Q: What chemical problem does this site pose?

A: The target, S-adenosylmethionine decarboxylase from Flavobacteriaceae, offers a sheet where greasy side chains lie among histidines and other polar groups. A binder has to cover the former without stranding the latter away from water. Every structure and outcome here comes from computation, not experiment.

Q: The target sequence is: MKKNNEKYIALKAEMFHFDTWLSTTNTDQLKHELETLLIDSGFNIVNFIEHNFPIKGYTAVWLLAESHLAIHTFPDQEKTYLQISSCNENKLAVLKQKIKIT

The starting 88-residue minibinder is: GKDEEDEKLWIESFKEFFKDLLKLLEKANKYAKKHGEPPAFKAQFRSLFKAFFDFFKSFGDYYGDNFDFDFDDFLDEFEDFLKKLEKS

Predicted starting complex, target first:
Amino acid sequence: MKKNNEKYIALKAEMFHFDTWLSTTNTDQLKHELETLLIDSGFNIVNFIEHNFPIKGYTAVWLLAESHLAIHTFPDQEKTYLQISSCNENKLAVLKQKIKIT
Amino acid sequence: GKDEEDEKLWIESFKEFFKDLLKLLEKANKYAKKHGEPPAFKAQFRSLFKAFFDFFKSFGDYYGDNFDFDFDDFLDEFEDFLKKLEKS
């Protein structure tokens, strides 16, 4: 039956991922520059939450129409983890090309 | 950094973040239903939570070697929450 192979192929293209480390932990800079990056990459920001962990740093999540971007700062290590997952491979590729924050 | 005080503060903070994350996802689910979004939107939520959950579990281990916090209960609660949203 050929139908099972067609379903299997369709299930393989759901999510695309990117992650990287940034050298800034400045929360105002992160919020401003990442929001601008998301908009310039064509994402639609649907919602946003942020949270300060005692002694562990700052977390923020932008919920996008088809995606999310999240950051976690590690101030005692002077670095920030960034991750994004998206069903939209093209917008993710544009974001990866445009990212300049370090 | 060692000690039970830092671990306790982190756990309470994570509980607050978890509540806020669930509220965010509930609002996003209402948005998706209003705009006819496909079920892939919930797959994005699951991917987000699992990535954060794994990352925070490693973060807890980093700051507290004897950190005895069971993230599996939060993962189970999150999966039940998603099932509730799908059936509502």

What does the binder variant F17→V + F55→M do?

A: It ranks far lower than the start. Binder F17, in helix 1, lies against target I49, H51, F53 and T59, while binder F55, in helix 2, meets target H72 and F74. With both rings gone, no reliable pose emerges, perhaps because too little surface is covered.

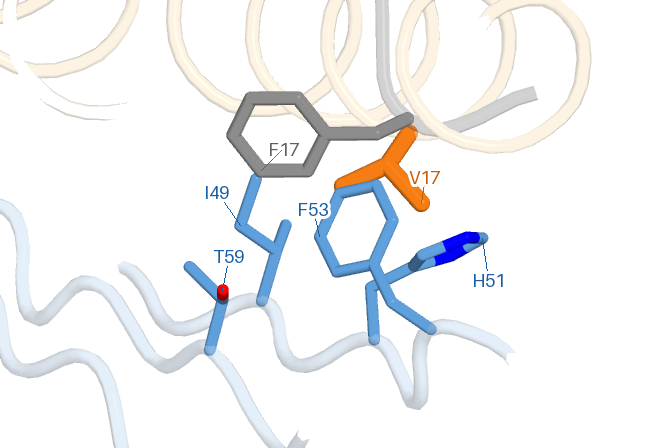
F17→V laid onto the earlier pose, with the old side chain gray, the new one orange and target I49, H51, F53 and T59 blue. The close-ups each come from a single predicted structure, whose polar contacts are dashed; the text goes by what most predictions agree on, which may be fewer bonds.

Q: And W10→S + F17→L + A51→T + F52→N?

A: Predicted affinity is about unchanged, so the start remains the running best. Binder L17 still reaches target H51, F53 and T59, but S10 and N52 only graze surfaces their aromatic predecessors covered. New contacts may compensate: binder T51 meets target H72, and binder D20 hydrogen-bonds to target H51.

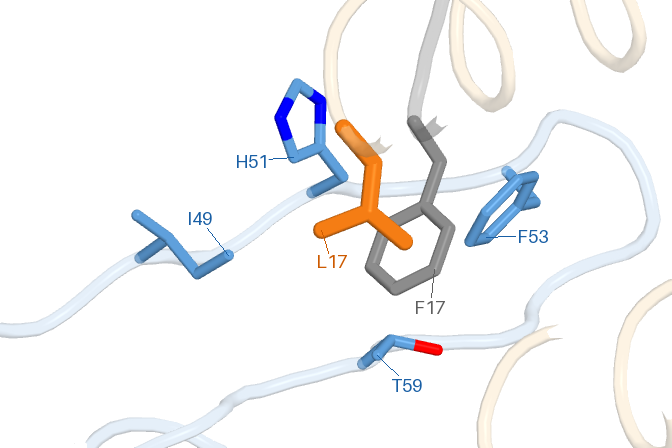
F17→L beside target I49, H51, F53 and T59.

Q: What about S13→E + F17→I + L24→Q + F45→Y?

A: The predicted effect is negative, with no dependable pose. Binder S13 had hydrogen-bonded to target H51, and binder L24 and F45 both touched target L63. Adding polar groups beside that leucine could be costly, though no mutation is isolated.

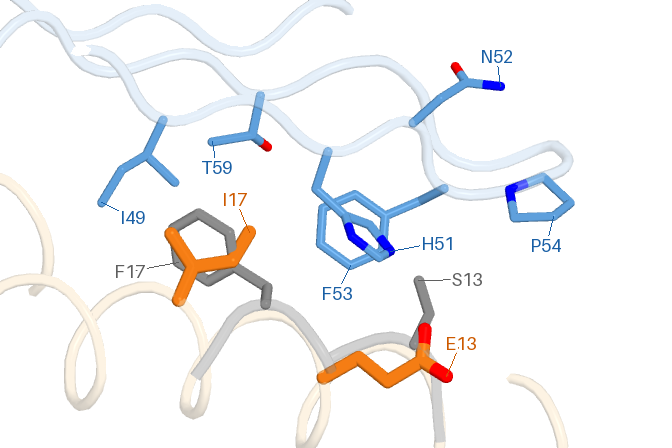
F17→I and S13→E near target I49, H51, F53 and P54.

Q: How does W10→F + F55→I fare?

A: It ranks lower, and its placement is uncertain. Binder W10 had rested on target F53 and K56. Serine was tolerated there in another combination, which casts some suspicion on losing the binder's F55 ring.

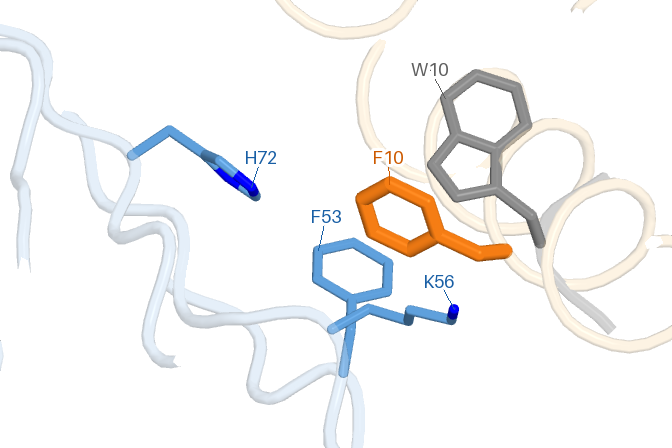
W10→F with target F53, K56 and H72.

Q: What comes of D6→E + L9→Y + F17→V + A40→L?

A: Predicted affinity is much lower, without a trustworthy pose. Binder D6 touched target I55, while binder L9 and A40 merely brushed the target. Valine again replaces binder F17 and may be too short to span its patch.

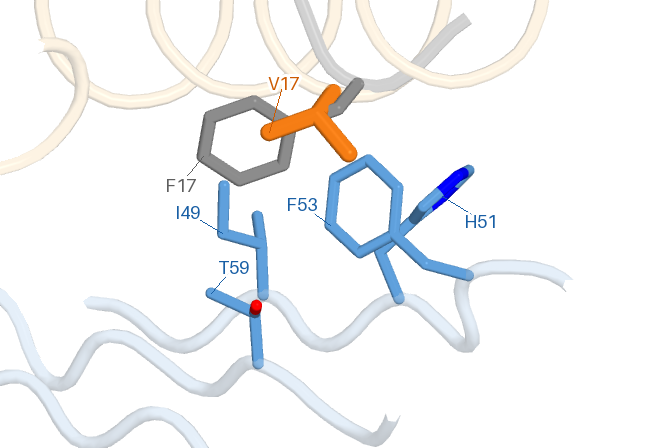
F17→V laid onto the earlier pose, by target I49, H51, F53 and T59.

Q: And F41→I + S47→N, in helix 2?

A: The predicted effect is neutral, and neither is kept. Both original residues made only glancing contact, so there was probably little to lose. Binder I41 has no steady partner, while N47 settles against target H17.

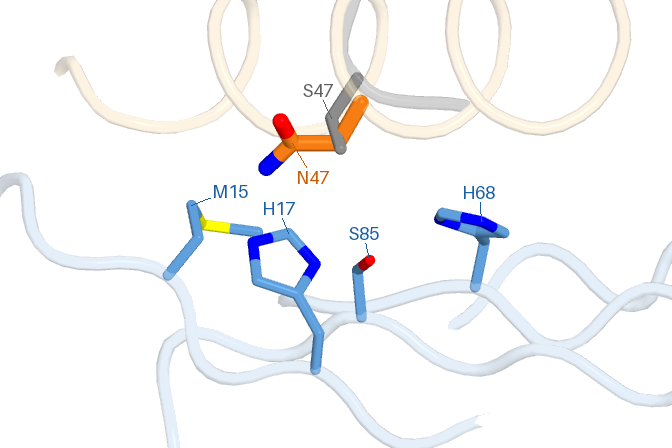
S47→N among target M15, H17, H68 and S85.

Q: What does D20→F + Y62→Q do?

A: It is predicted to impair binding severely, leaving no credible pose. Binder D20 only skimmed target I49, and a phenyl ring may not fit there. Binder Y62, which hydrogen-bonded to target Q77, also changes, so the cause is unresolved.

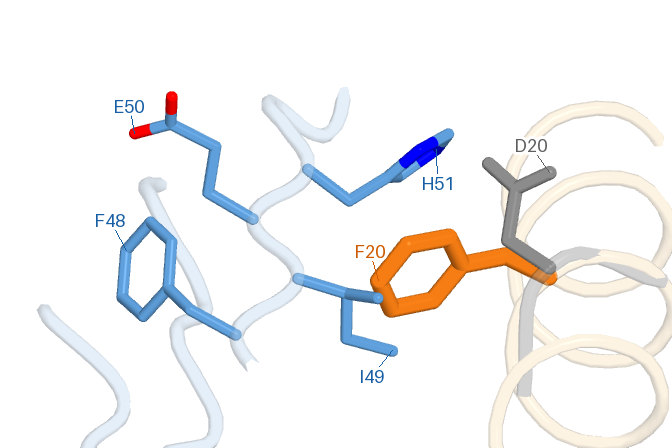
D20→F laid onto the earlier pose, near target F48, I49, E50 and H51.

Q: What about L24→M + Y63→L?

A: This ranks higher and becomes the running best. Binder M24 keeps leucine's partners, target N47, I49 and L63, while the binder's new L63 eases away from target K56. Flexible methionine may fit the sheet better, but the contacts show no clear gain.

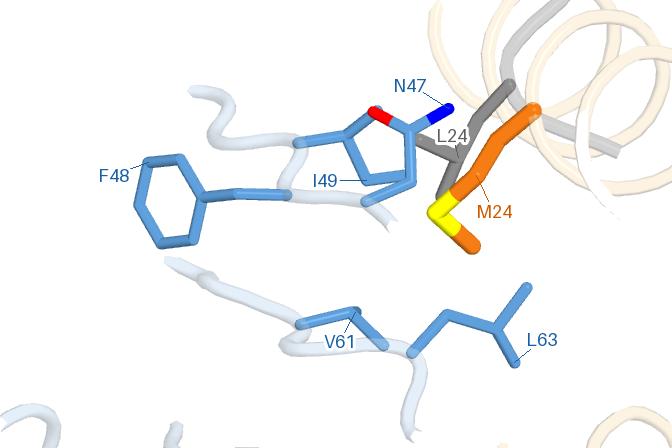
L24→M against target N47, I49 and L63.

Q: How does S13→D + P39→E + F55→I + Y62→I compare?

A: Predicted affinity is far lower than for the running best. The pose shifts, binder D13 lacks serine's hydrogen bonds to target H51, and binder I62 loses tyrosine's bond to target D76. Binder I55 no longer reaches target F74, while loop position 39 has no steady contact before or after.

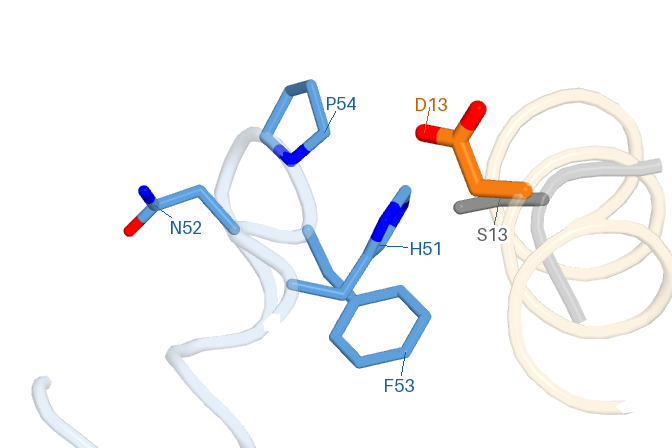
S13→D beside target H51, F53 and P54.

Q: And S13→D + Y62→I alone?

A: The predicted effect is negative, though less so. The same hydrogen bonds disappear, plausibly explaining the drop. The extra damage in the previous variant points to P39→E or F55→I, more likely the latter since it touches the target.

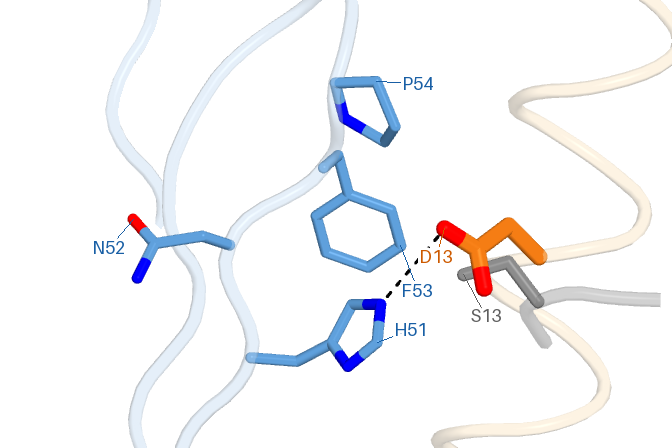
S13→D with target H51, N52, F53 and P54.

Q: What follows from F17→H + F52→L?

A: The pair is predicted to impair binding. Binder H17 keeps target I49 and H51 but lets go of F53 and T59, suggesting that a polar ring suits this patch poorly. Binder L52 loses phenylalanine's hold on target V61, A70 and H72.

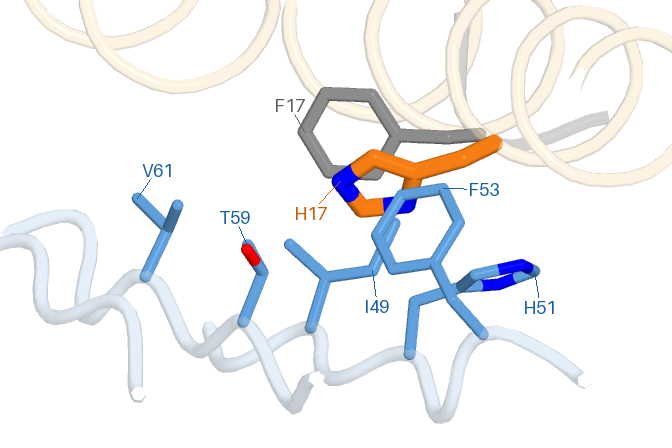
F17→H near target I49, H51, F53 and T59.

Q: What about A28→I + A51→Y?

A: It ranks lower. Binder I28 barely reaches the target, Y51 meets target Q83 just as alanine did, and binder L25 loses target L63. The added bulk seems to disturb neighboring packing for little return.

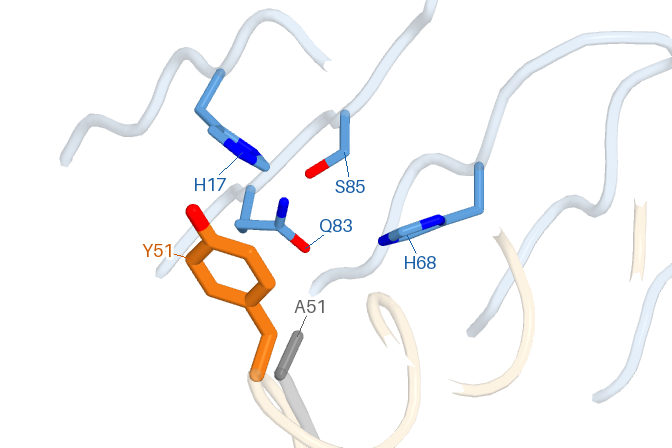
A51→Y among target H17, H68, Q83 and S85.

Q: And F52→M + L63→W?

A: Predicted affinity is higher, making this the running best. Binder M52 keeps target A70 but gives up V61 and H72, and binder W63 only brushes target I55. These thinner contacts do not explain the gain.

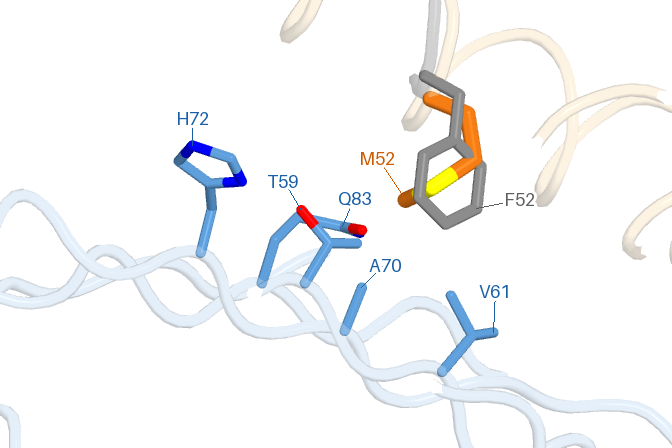
F52→M near target V61, A70 and H72.

Q: What does A43→K + Q44→E + S47→N + L48→R do?

A: The predicted effect is strongly negative. Binder E44 loses glutamine's hydrogen bonds to the target backbone at L64 and E66, binder N47 loses serine's bond to target S85, and binder K43 finds no steady partner. Binder R48 bonds to target backbone but abandons target V61, apparently a poor trade for leucine's nonpolar packing.

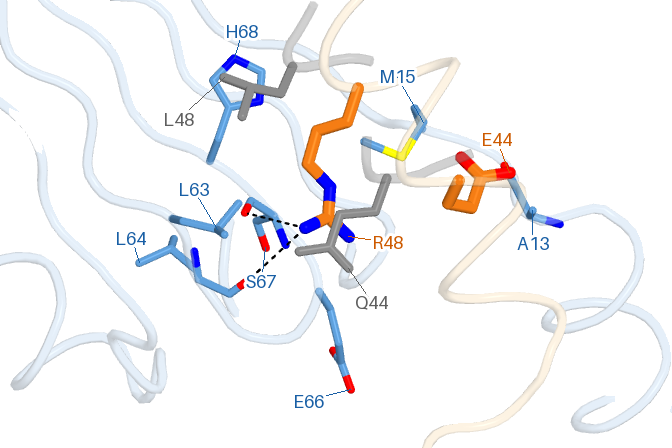
L48→R and Q44→E by target M15, L64, E66, S67 and H68.

Q: How does M24→I + Q44→Y fare?

A: It ranks much lower. Binder I24 loses methionine's contacts with target F48 and I49. Binder Y44 bonds to the backbone of target S67, but the pose shifts and the binder's bond to target S85 disappears, possibly because the ring needs more room.

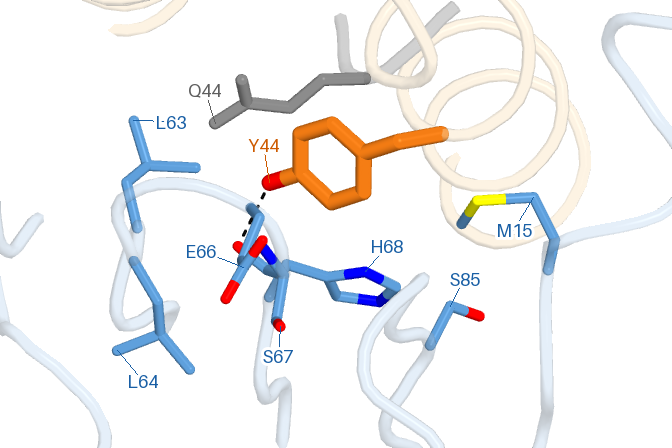
Q44→Y beside target M15, E66 and S67.

Q: What about A28→I + F55→P?

A: Predicted affinity is lower. Binder I28 now rests on target L63, but binder P55 loses target F74. Proline also lacks the backbone NH that a helix uses, so it may distort helix 2.

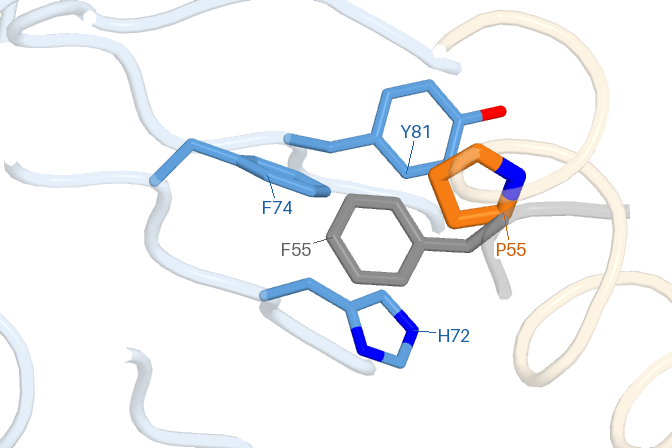
F55→P with the old binder laid onto the new pose, by target H72, F74 and Y81.

Q: And S13→G + F17→E + F56→W + F59→N?

A: They are predicted to impair binding greatly, and no convincing pose remains. Binder F17, F56 and F59 had covered a largely nonpolar stretch including target I49, F53 and F74. Putting a carboxylate there is probably costly, and glycine removes a side-chain bond to target H51.

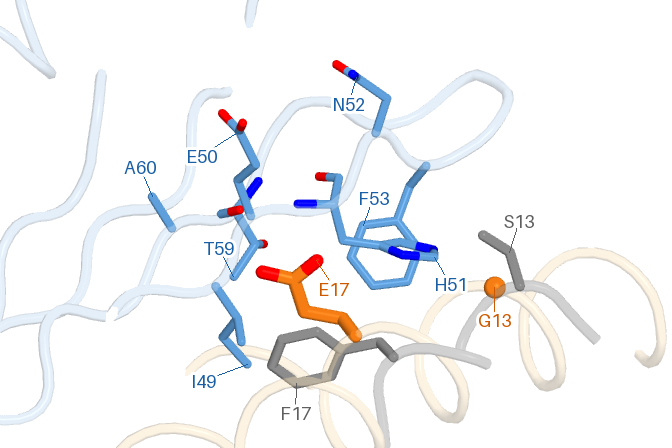
F17→E and S13→G laid onto the earlier pose, near target I49, H51 and F53.

Q: What comes of S13→H + Q44→N + A51→S + W63→Y?

A: The predicted effect is positive, and this becomes the running best. Binder H13 keeps a hydrogen bond to target H51 and also packs against it. Binder N44 trades glutamine's bonds for ones to target H68 and the S67 backbone. Binder S51 and Y63 touch only lightly, so H13 and N44 are the likelier contributors, though neither is isolated.

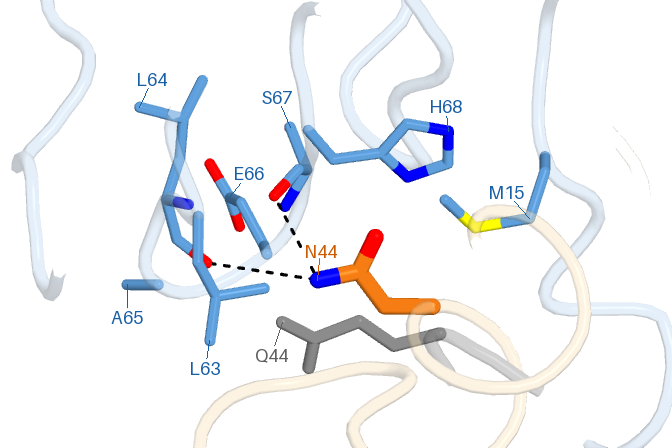
Q44→N among target M15, E66, S67 and H68.

Q: What does D20→F + L48→A do?

A: It ranks far lower, with no reliable pose. Alanine probably leaves a gap where binder L48 met target V61 and H68. However, D20→F also appeared in an earlier steep drop, so either could be responsible.

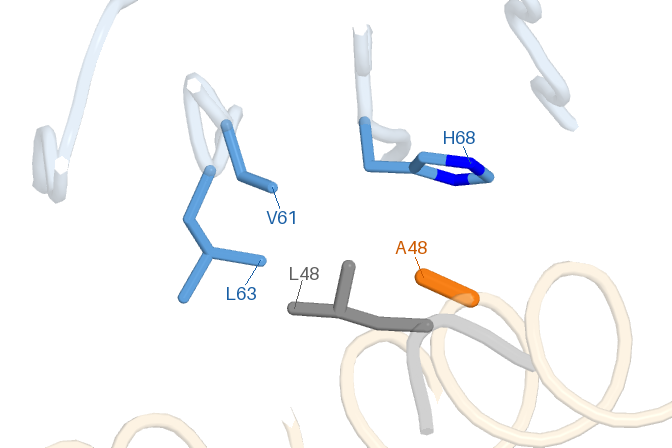
L48→A laid onto the earlier pose, by target V61, L63 and H68.

Q: Which design is best overall?

A: The one carrying S13→H + L24→M + Q44→N + A51→S + F52→M, with binder position 63 back at tyrosine. It ranks far higher than the start, with a confidently predicted interface.

Its sequence is: GKDEEDEKLWIEHFKEFFKDLLKMLEKANKYAKKHGEPPAFKANFRSLFKSMFDFFKSFGDYYGDNFDFDFDDFLDEFEDFLKKLEKS

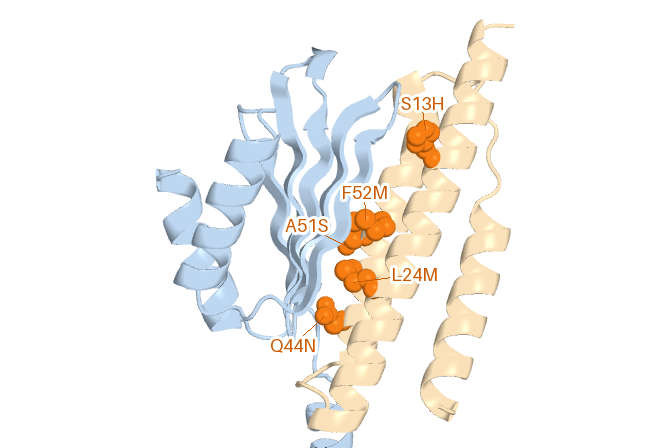
The final complex, target pale blue and binder pale orange, with side chains that differ from the start as orange spheres.

Q: What does this target want from a binder?

A: The predictions favor nonpolar cover across the sheet: binder F17 over target I49, H51 and F53, M24 over target I49 and L63, L48 over target V61 and H68, and F55 and F56 around target H72. Leucine may serve at binder position 17, and 52 need not be aromatic.

Around that core, they favor uncharged hydrogen-bonding groups: histidine or serine at binder position 13 for target H51, asparagine or glutamine at 44 for the target backbone around E66, and serine at 47 for target S85.

They disfavor variants with valine, isoleucine or polar residues at binder position 17, acids at 13 or 44, added bulk at 20 or 28, or replacements for L48 or F55. Because the mutations came in groups, each of these preferences is an inference.